Mutating a nanobody against an alphaproteobacterial O-methyltransferase

The target is an O-methyltransferase from Alphaproteobacteria.

Target sequence: MKRTGEFFAWLVCVLKPNQVVEIGSAFGVSGMYWCAGLSALRAGEFTGFEPNSAWSPYAKSNITAILKDARLIKGTFEENLAEAPDSIDLAFIDAIHTPEFVDTQLNLVLERSHKGTLIVLDDIRFSTEMSDYWLQVRDDARFSAAFEFTRRVGFLEFSG

Starting nanobody, numbered sequentially along the chain: DVQLVESGGGVVQPGGSLRLSCVASGYSLSYLAMGWYRQAPGKEREKVAHILLSGHTGYADSAKGRFTISRDESKNTVYLQMNSLRPEDTAAYYCRALLSPTLEYYWGQGTLVTVSS

All structures and binding outcomes here are computer predictions, not measurements.

Round 1. Under Leu98→Glu, predicted binding to the target is severely impaired. Leu98, in the nanobody's CDR3, rests against target Glu100 and Phe101, whereas the variant cannot be placed reliably. The new carboxylate probably repels Glu100 and suits the phenyl ring poorly.

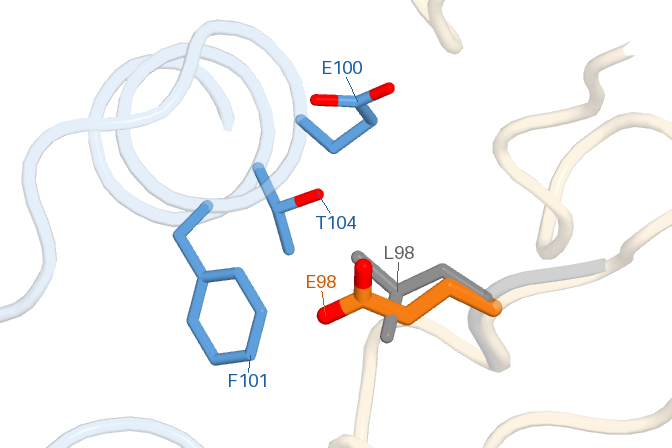
Leu98→Glu laid onto the parent's pose near target Glu100, Phe101 and Thr104, with the old side chain gray, the new one orange and target residues blue. Dashes in these pictures mark polar contacts in a single prediction; the text counts only contacts that most of the models share.

Round 2. In terms of modelled binding, the Leu52→Arg variant is much weaker. In CDR2, Leu52 nestles among target Pro99, Glu100, Asp103 and Tyr133; with arginine, no dependable pose emerges. Despite the nearby acids, the site seems unable to house a long, charged side chain.

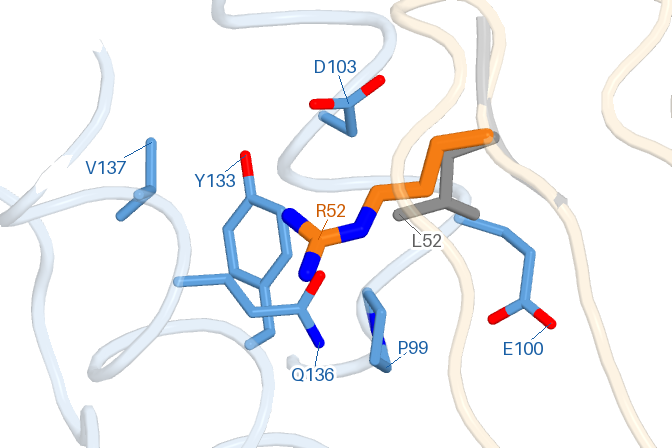
Leu52→Arg laid onto the parent's pose, with target Pro99, Glu100, Asp103 and Tyr133.

Round 3. Relative to the parent sequence, Leu52→Asp sharply lowers predicted affinity. Again the binding mode is uncertain. Aspartate would withdraw nonpolar surface from target Pro99 and Tyr133 and put negative charge beside Glu100 and Asp103.

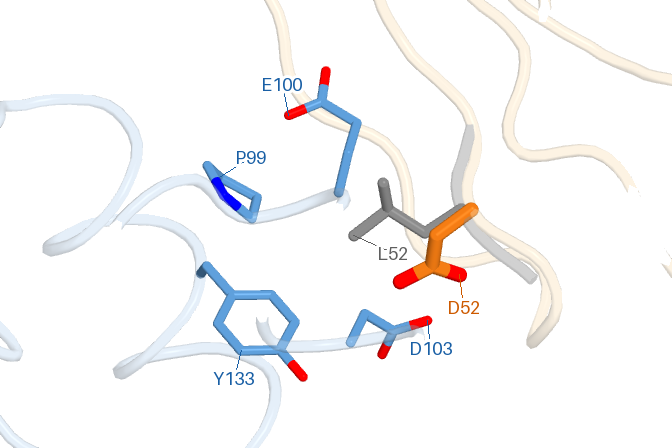
Leu52→Asp laid onto the parent's pose, with target Pro99, Glu100, Asp103 and Tyr133.

Round 4. The predicted change in binding for His56→Tyr is an increase. His56, in CDR2, touches and hydrogen-bonds to target Gln136 and Asp140. Tyrosine still touches both, extends to Tyr133 and Val137, and hydrogen-bonds to Asp140 and Arg142. Nanobody Ser54 also gains hydrogen bonds to target Asn107 and Arg142. The larger ring probably fills this patch better, and the variant becomes the parent sequence.

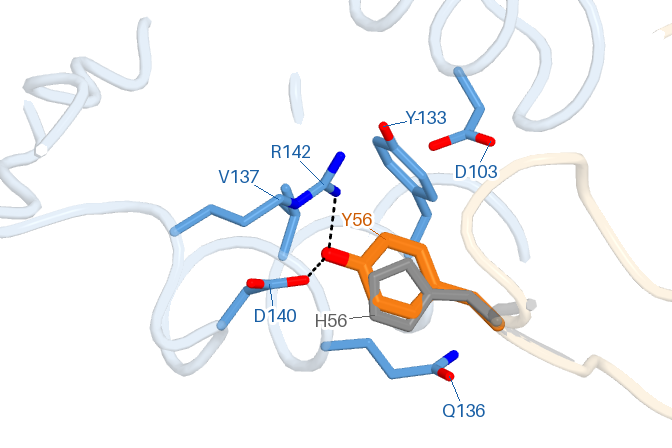
His56→Tyr with target Tyr133, Gln136, Val137, Asp140 and Arg142.

Round 5. Binding under Tyr105→Arg is predicted to be greatly improved. Tyr105, in CDR3, only grazes target Phe101, and arginine makes no lasting contact. Elsewhere, nanobody Thr102 meets target Glu79, and nanobody Leu103 gains contact with target Glu100 and Thr104. Meanwhile, nanobody Leu53 loosens its hold on target Asp103 and Thr104, and Ser54 loses its bond to target Arg142. The gain may reflect a resettled CDR3 or long-range attraction to this acidic surface. The mutation joins Tyr56 in the parent sequence.

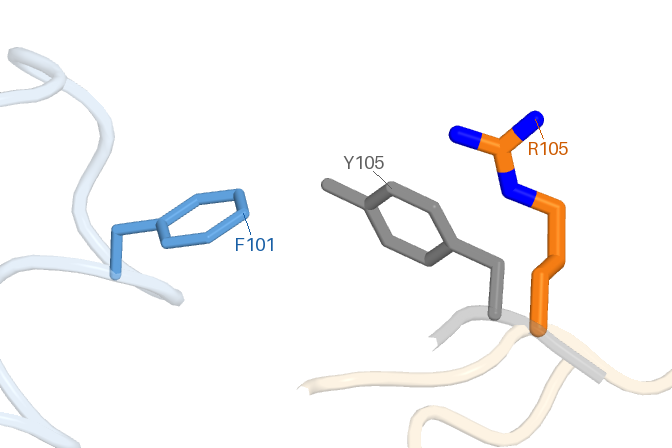
Tyr105→Arg with target Phe101.

Round 6. As for computed binding, the Tyr56→Phe variant is essentially unchanged. Phenylalanine keeps the contacts with target Tyr133, Gln136, Val137 and Asp140 but gives up the hydrogen bonds to Asp140 and Arg142. The ring therefore appears to matter more than the hydroxyl. The parent sequence retains tyrosine.

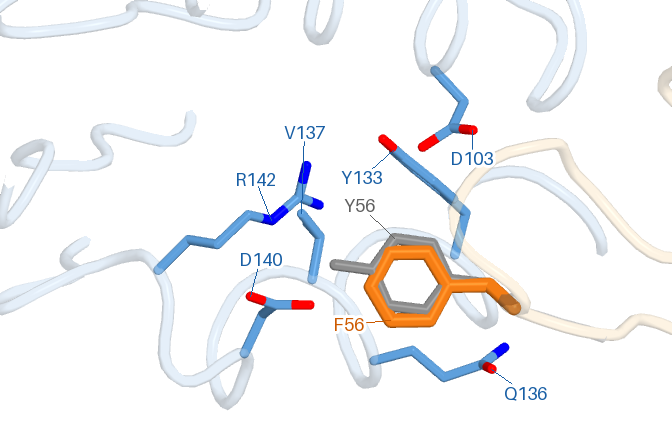
Tyr56→Phe with target Tyr133, Gln136, Val137, Asp140 and Arg142.

Round 7. Against the parent sequence, Arg96→Lys greatly reduces expected affinity. Arg96, in CDR3, forms a salt bridge with target Glu100, while lysine finds no stable partner. Nanobody Pro101, Thr102 and Leu103 also lose their respective contacts with target Glu78, Glu79 and Glu100, although Leu103 picks up Glu78. Since the charge is conserved, arginine's reach and broad guanidinium group are probably what count.

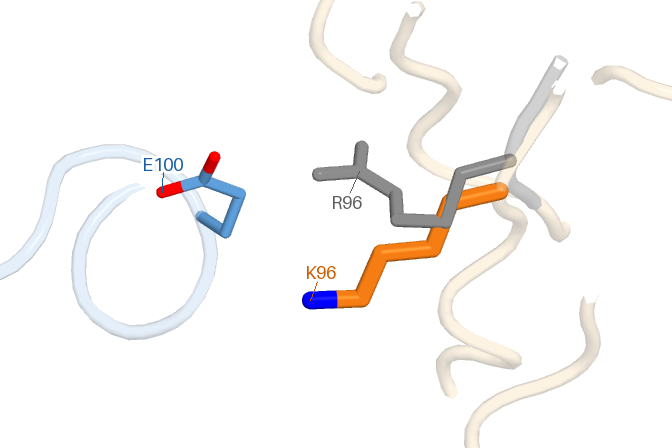
Arg96→Lys with target Glu100.

Round 8. For Ser54→Ala, the predicted change in binding is a large decrease. Ser54, in CDR2, hydrogen-bonds to target Asp103 and Asn107, with a backbone bond to Asp103 as well. Alanine loses these and merely brushes Asp140 and Arg142, and CDR3 shifts as in round 7. The serine hydroxyl seems to anchor its loop.

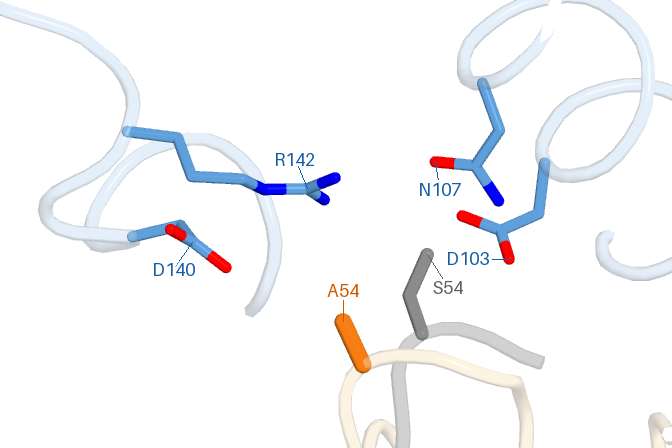
Ser54→Ala with target Asp103, Asn107, Asp140 and Arg142.

Round 9. With Tyr56→Gln, modelled binding is badly impaired, and the complex has no well-defined arrangement. Glutamine can form hydrogen bonds but offers no ring to lay against target Tyr133 and Val137. Together with the histidine and phenylalanine results, this suggests a preference for a large aromatic face.

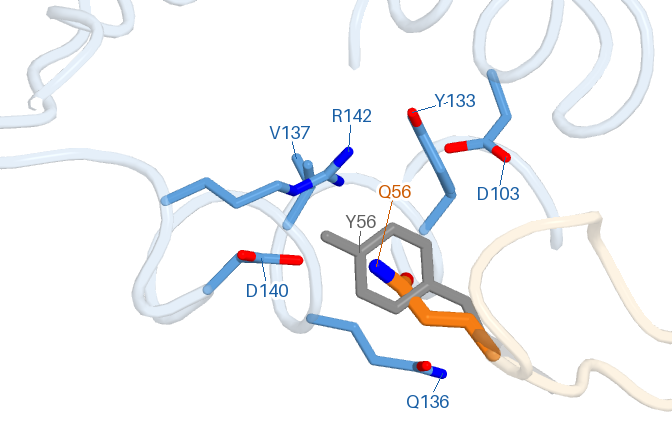
Tyr56→Gln with target Tyr133, Gln136, Val137, Asp140 and Arg142.

Round 10. In predicted binding, the Pro101→His variant is about level with the parent sequence. This CDR3 position trades contact with target Glu78 for Leu108. Nanobody Leu53 and Ser54 recover the interactions lost in round 5, while Thr102 and Leu103 part from target Glu79 and Glu100. Gains and losses apparently cancel, and proline stays.

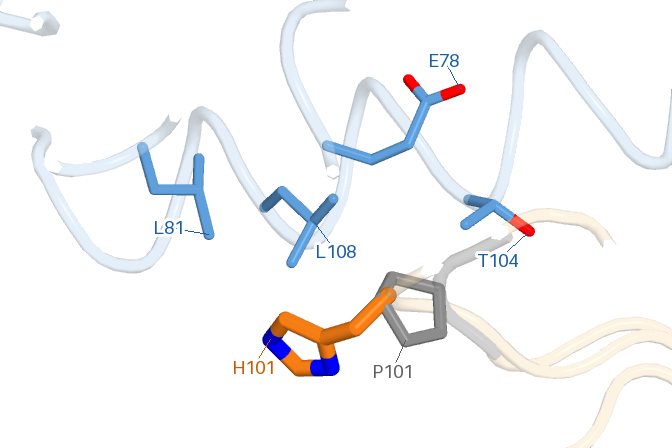
Pro101→His with target Glu78, Leu81, Thr104 and Leu108.

Round 11. Compared with the parent sequence, Leu52→Phe lowers computed affinity steeply. No trustworthy pose is found, although the side chain remains hydrophobic. Taken with arginine and aspartate, this suggests that the space among target Pro99, Glu100, Asp103 and Tyr133 selects for leucine's shape as well as its nonpolar character.

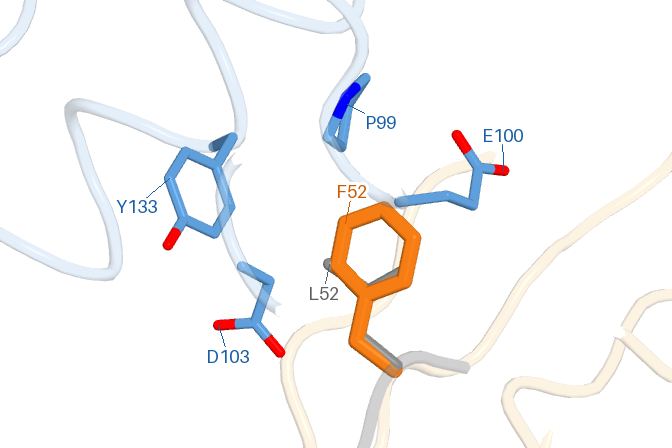
Leu52→Phe laid onto the parent's pose, with target Pro99, Glu100, Asp103 and Tyr133.

Round 12. The expected change for Ser54→Pro is a large loss of binding. The variant's placement is unresolved. Proline has neither a hydroxyl nor a backbone NH to offer target Asp103 and Asn107, and its ring may also distort CDR2.

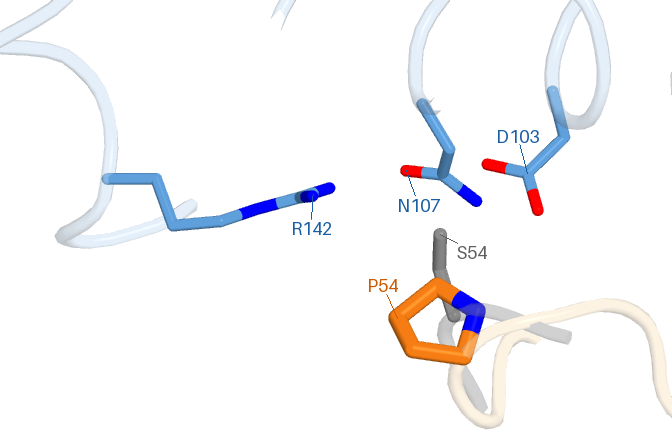
Ser54→Pro laid onto the parent's pose, with target Asp103, Asn107 and Arg142.

Round 13. Under His50→Leu, binding is predicted to suffer greatly. His50, in CDR2, lies against target Pro99, but leucine only skims Glu100. Nanobody Tyr56 moves toward target Pro99 and Asp132, giving up Val137 and its bond to Asp140, and Ser54 loses its bond to target Asn107. Histidine may thus help position the whole loop.

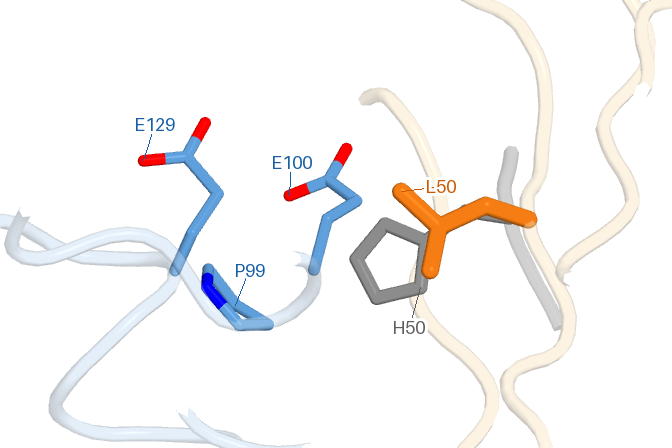
His50→Leu with target Pro99, Glu100 and Glu129.

Round 14. In modelled binding, the Leu53→Pro variant is far weaker. Leu53, in CDR2, has only glancing contact with target Asp103, Thr104 and Asn107, and proline with Asp103 alone. However, neighbouring Ser54 loses its backbone bond to target Asp103 and its bond to Asn107, and nanobody Pro101 leaves target Glu78. Proline probably bends the backbone that presents the serine.

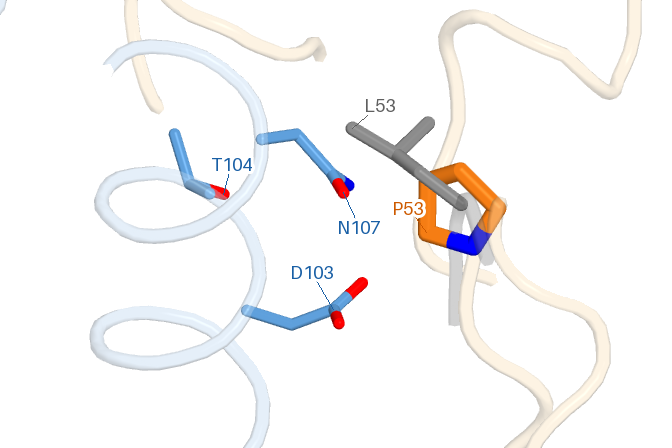
Leu53→Pro with target Asp103, Thr104 and Asn107.

Round 15. With the parent sequence as baseline, Thr57→Lys strongly lowers predicted affinity. The backbone of Thr57, in CDR2, hydrogen-bonds to target Gln136, which lysine scarcely touches. CDR3 also shifts as in round 7. The β-branched threonine may hold the main chain in a shape suited to that bond.

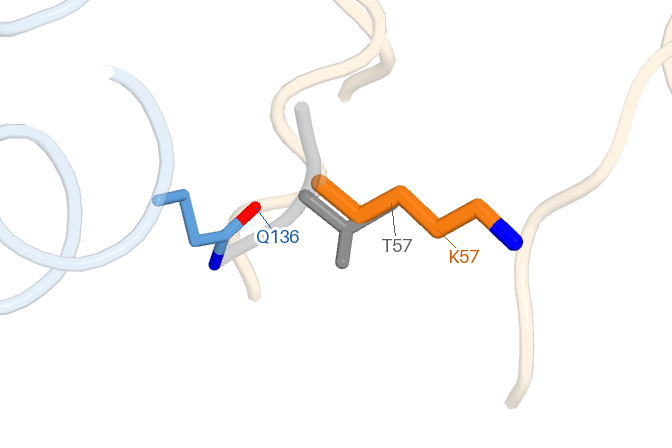
Thr57→Lys with target Gln136.

Round 16. The computed change in binding for Leu103→Phe is a steep decline. Leu103, in CDR3, sits against target Glu100, Phe101 and Thr104. Phenylalanine keeps the latter two but exchanges Glu100 for Glu78, and nanobody Thr102 loses target Glu79. The ring may crowd the loop, although these modest changes do not fully explain so large a drop.

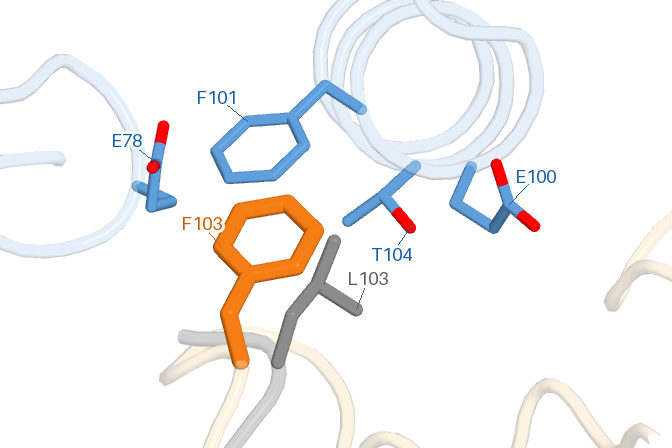
Leu103→Phe with target Glu78, Glu100, Phe101 and Thr104.

Round 17. Predicted binding under Ser54→Gly is heavily impaired. Glycine holds no persistent contact, so the bonds to target Asp103 and Asn107 disappear, as do the CDR3 contacts with target Glu78, Glu79 and Glu100. As with alanine, small size is evidently not enough.

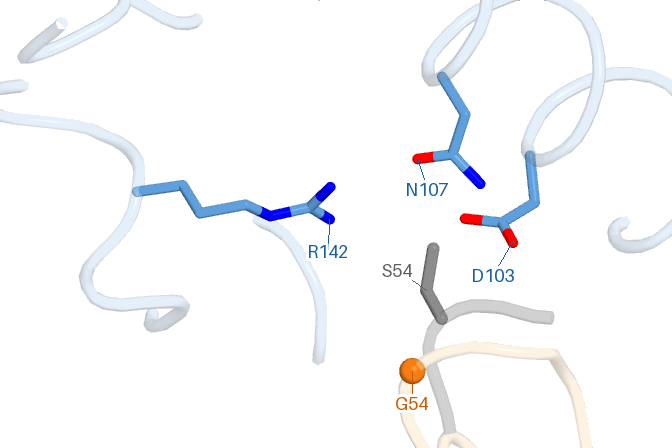
Ser54→Gly with target Asp103, Asn107 and Arg142.

Round 18. As to expected binding, the Ser54→Tyr variant is weaker, though less severely than the other replacements here. Tyrosine leans against target Asn107 and Arg142 but does not reproduce serine's hydrogen bonds, and the same CDR3 contacts are lost. Its ring probably offers partial compensation, while its hydroxyl lies too far out to substitute.

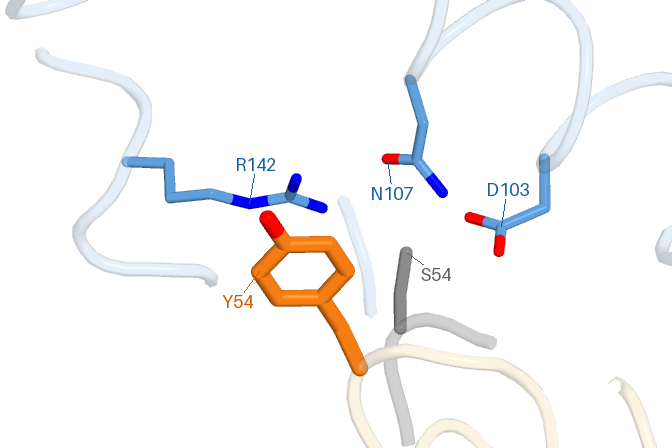
Ser54→Tyr with target Asp103, Asn107 and Arg142.

The best design overall is His56→Tyr + Tyr105→Arg, which has a confidently modelled interface and is predicted to bind far better than the starting nanobody.

Final sequence: DVQLVESGGGVVQPGGSLRLSCVASGYSLSYLAMGWYRQAPGKEREKVAHILLSGYTGYADSAKGRFTISRDESKNTVYLQMNSLRPEDTAAYYCRALLSPTLERYWGQGTLVTVSS

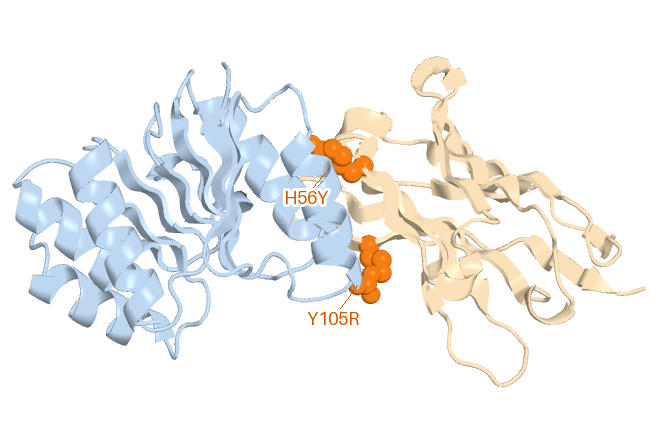
The final complex, with the target pale blue, the nanobody pale orange and the side chains that differ from the start as orange spheres.

The predictions favor a binder that meets this acidic, largely helical surface with well-fitted nonpolar groups and precisely placed polar ones. In CDR2, they favor a large aromatic ring at 56, tyrosine or phenylalanine, against target Tyr133, Gln136 and Val137. They also favor leucine at 52 and histidine at 50 beside target Pro99, serine at 54 for target Asp103 and Asn107, and threonine at 57 for target Gln136.

In CDR3, the preference is for arginine at 96 to pair with target Glu100, leucine at 98 and 103 near target Glu100 and Phe101, and arginine over tyrosine at 105, despite its lack of steady contact. Position 101 accepts proline or histidine. Framework Lys47 forms modelled salt bridges with target Glu100 and Glu129, and Lys64 with target Asp132, but neither lysine is tested by mutation.

The predictions disfavor acidic side chains at binder positions 52 and 98, phenylalanine at 52 and 103, proline at 53 and 54, and loss of the ring at 56. Positive charge is no general remedy, since arginine at 52 and lysine at 57 or 96 all greatly weaken predicted binding.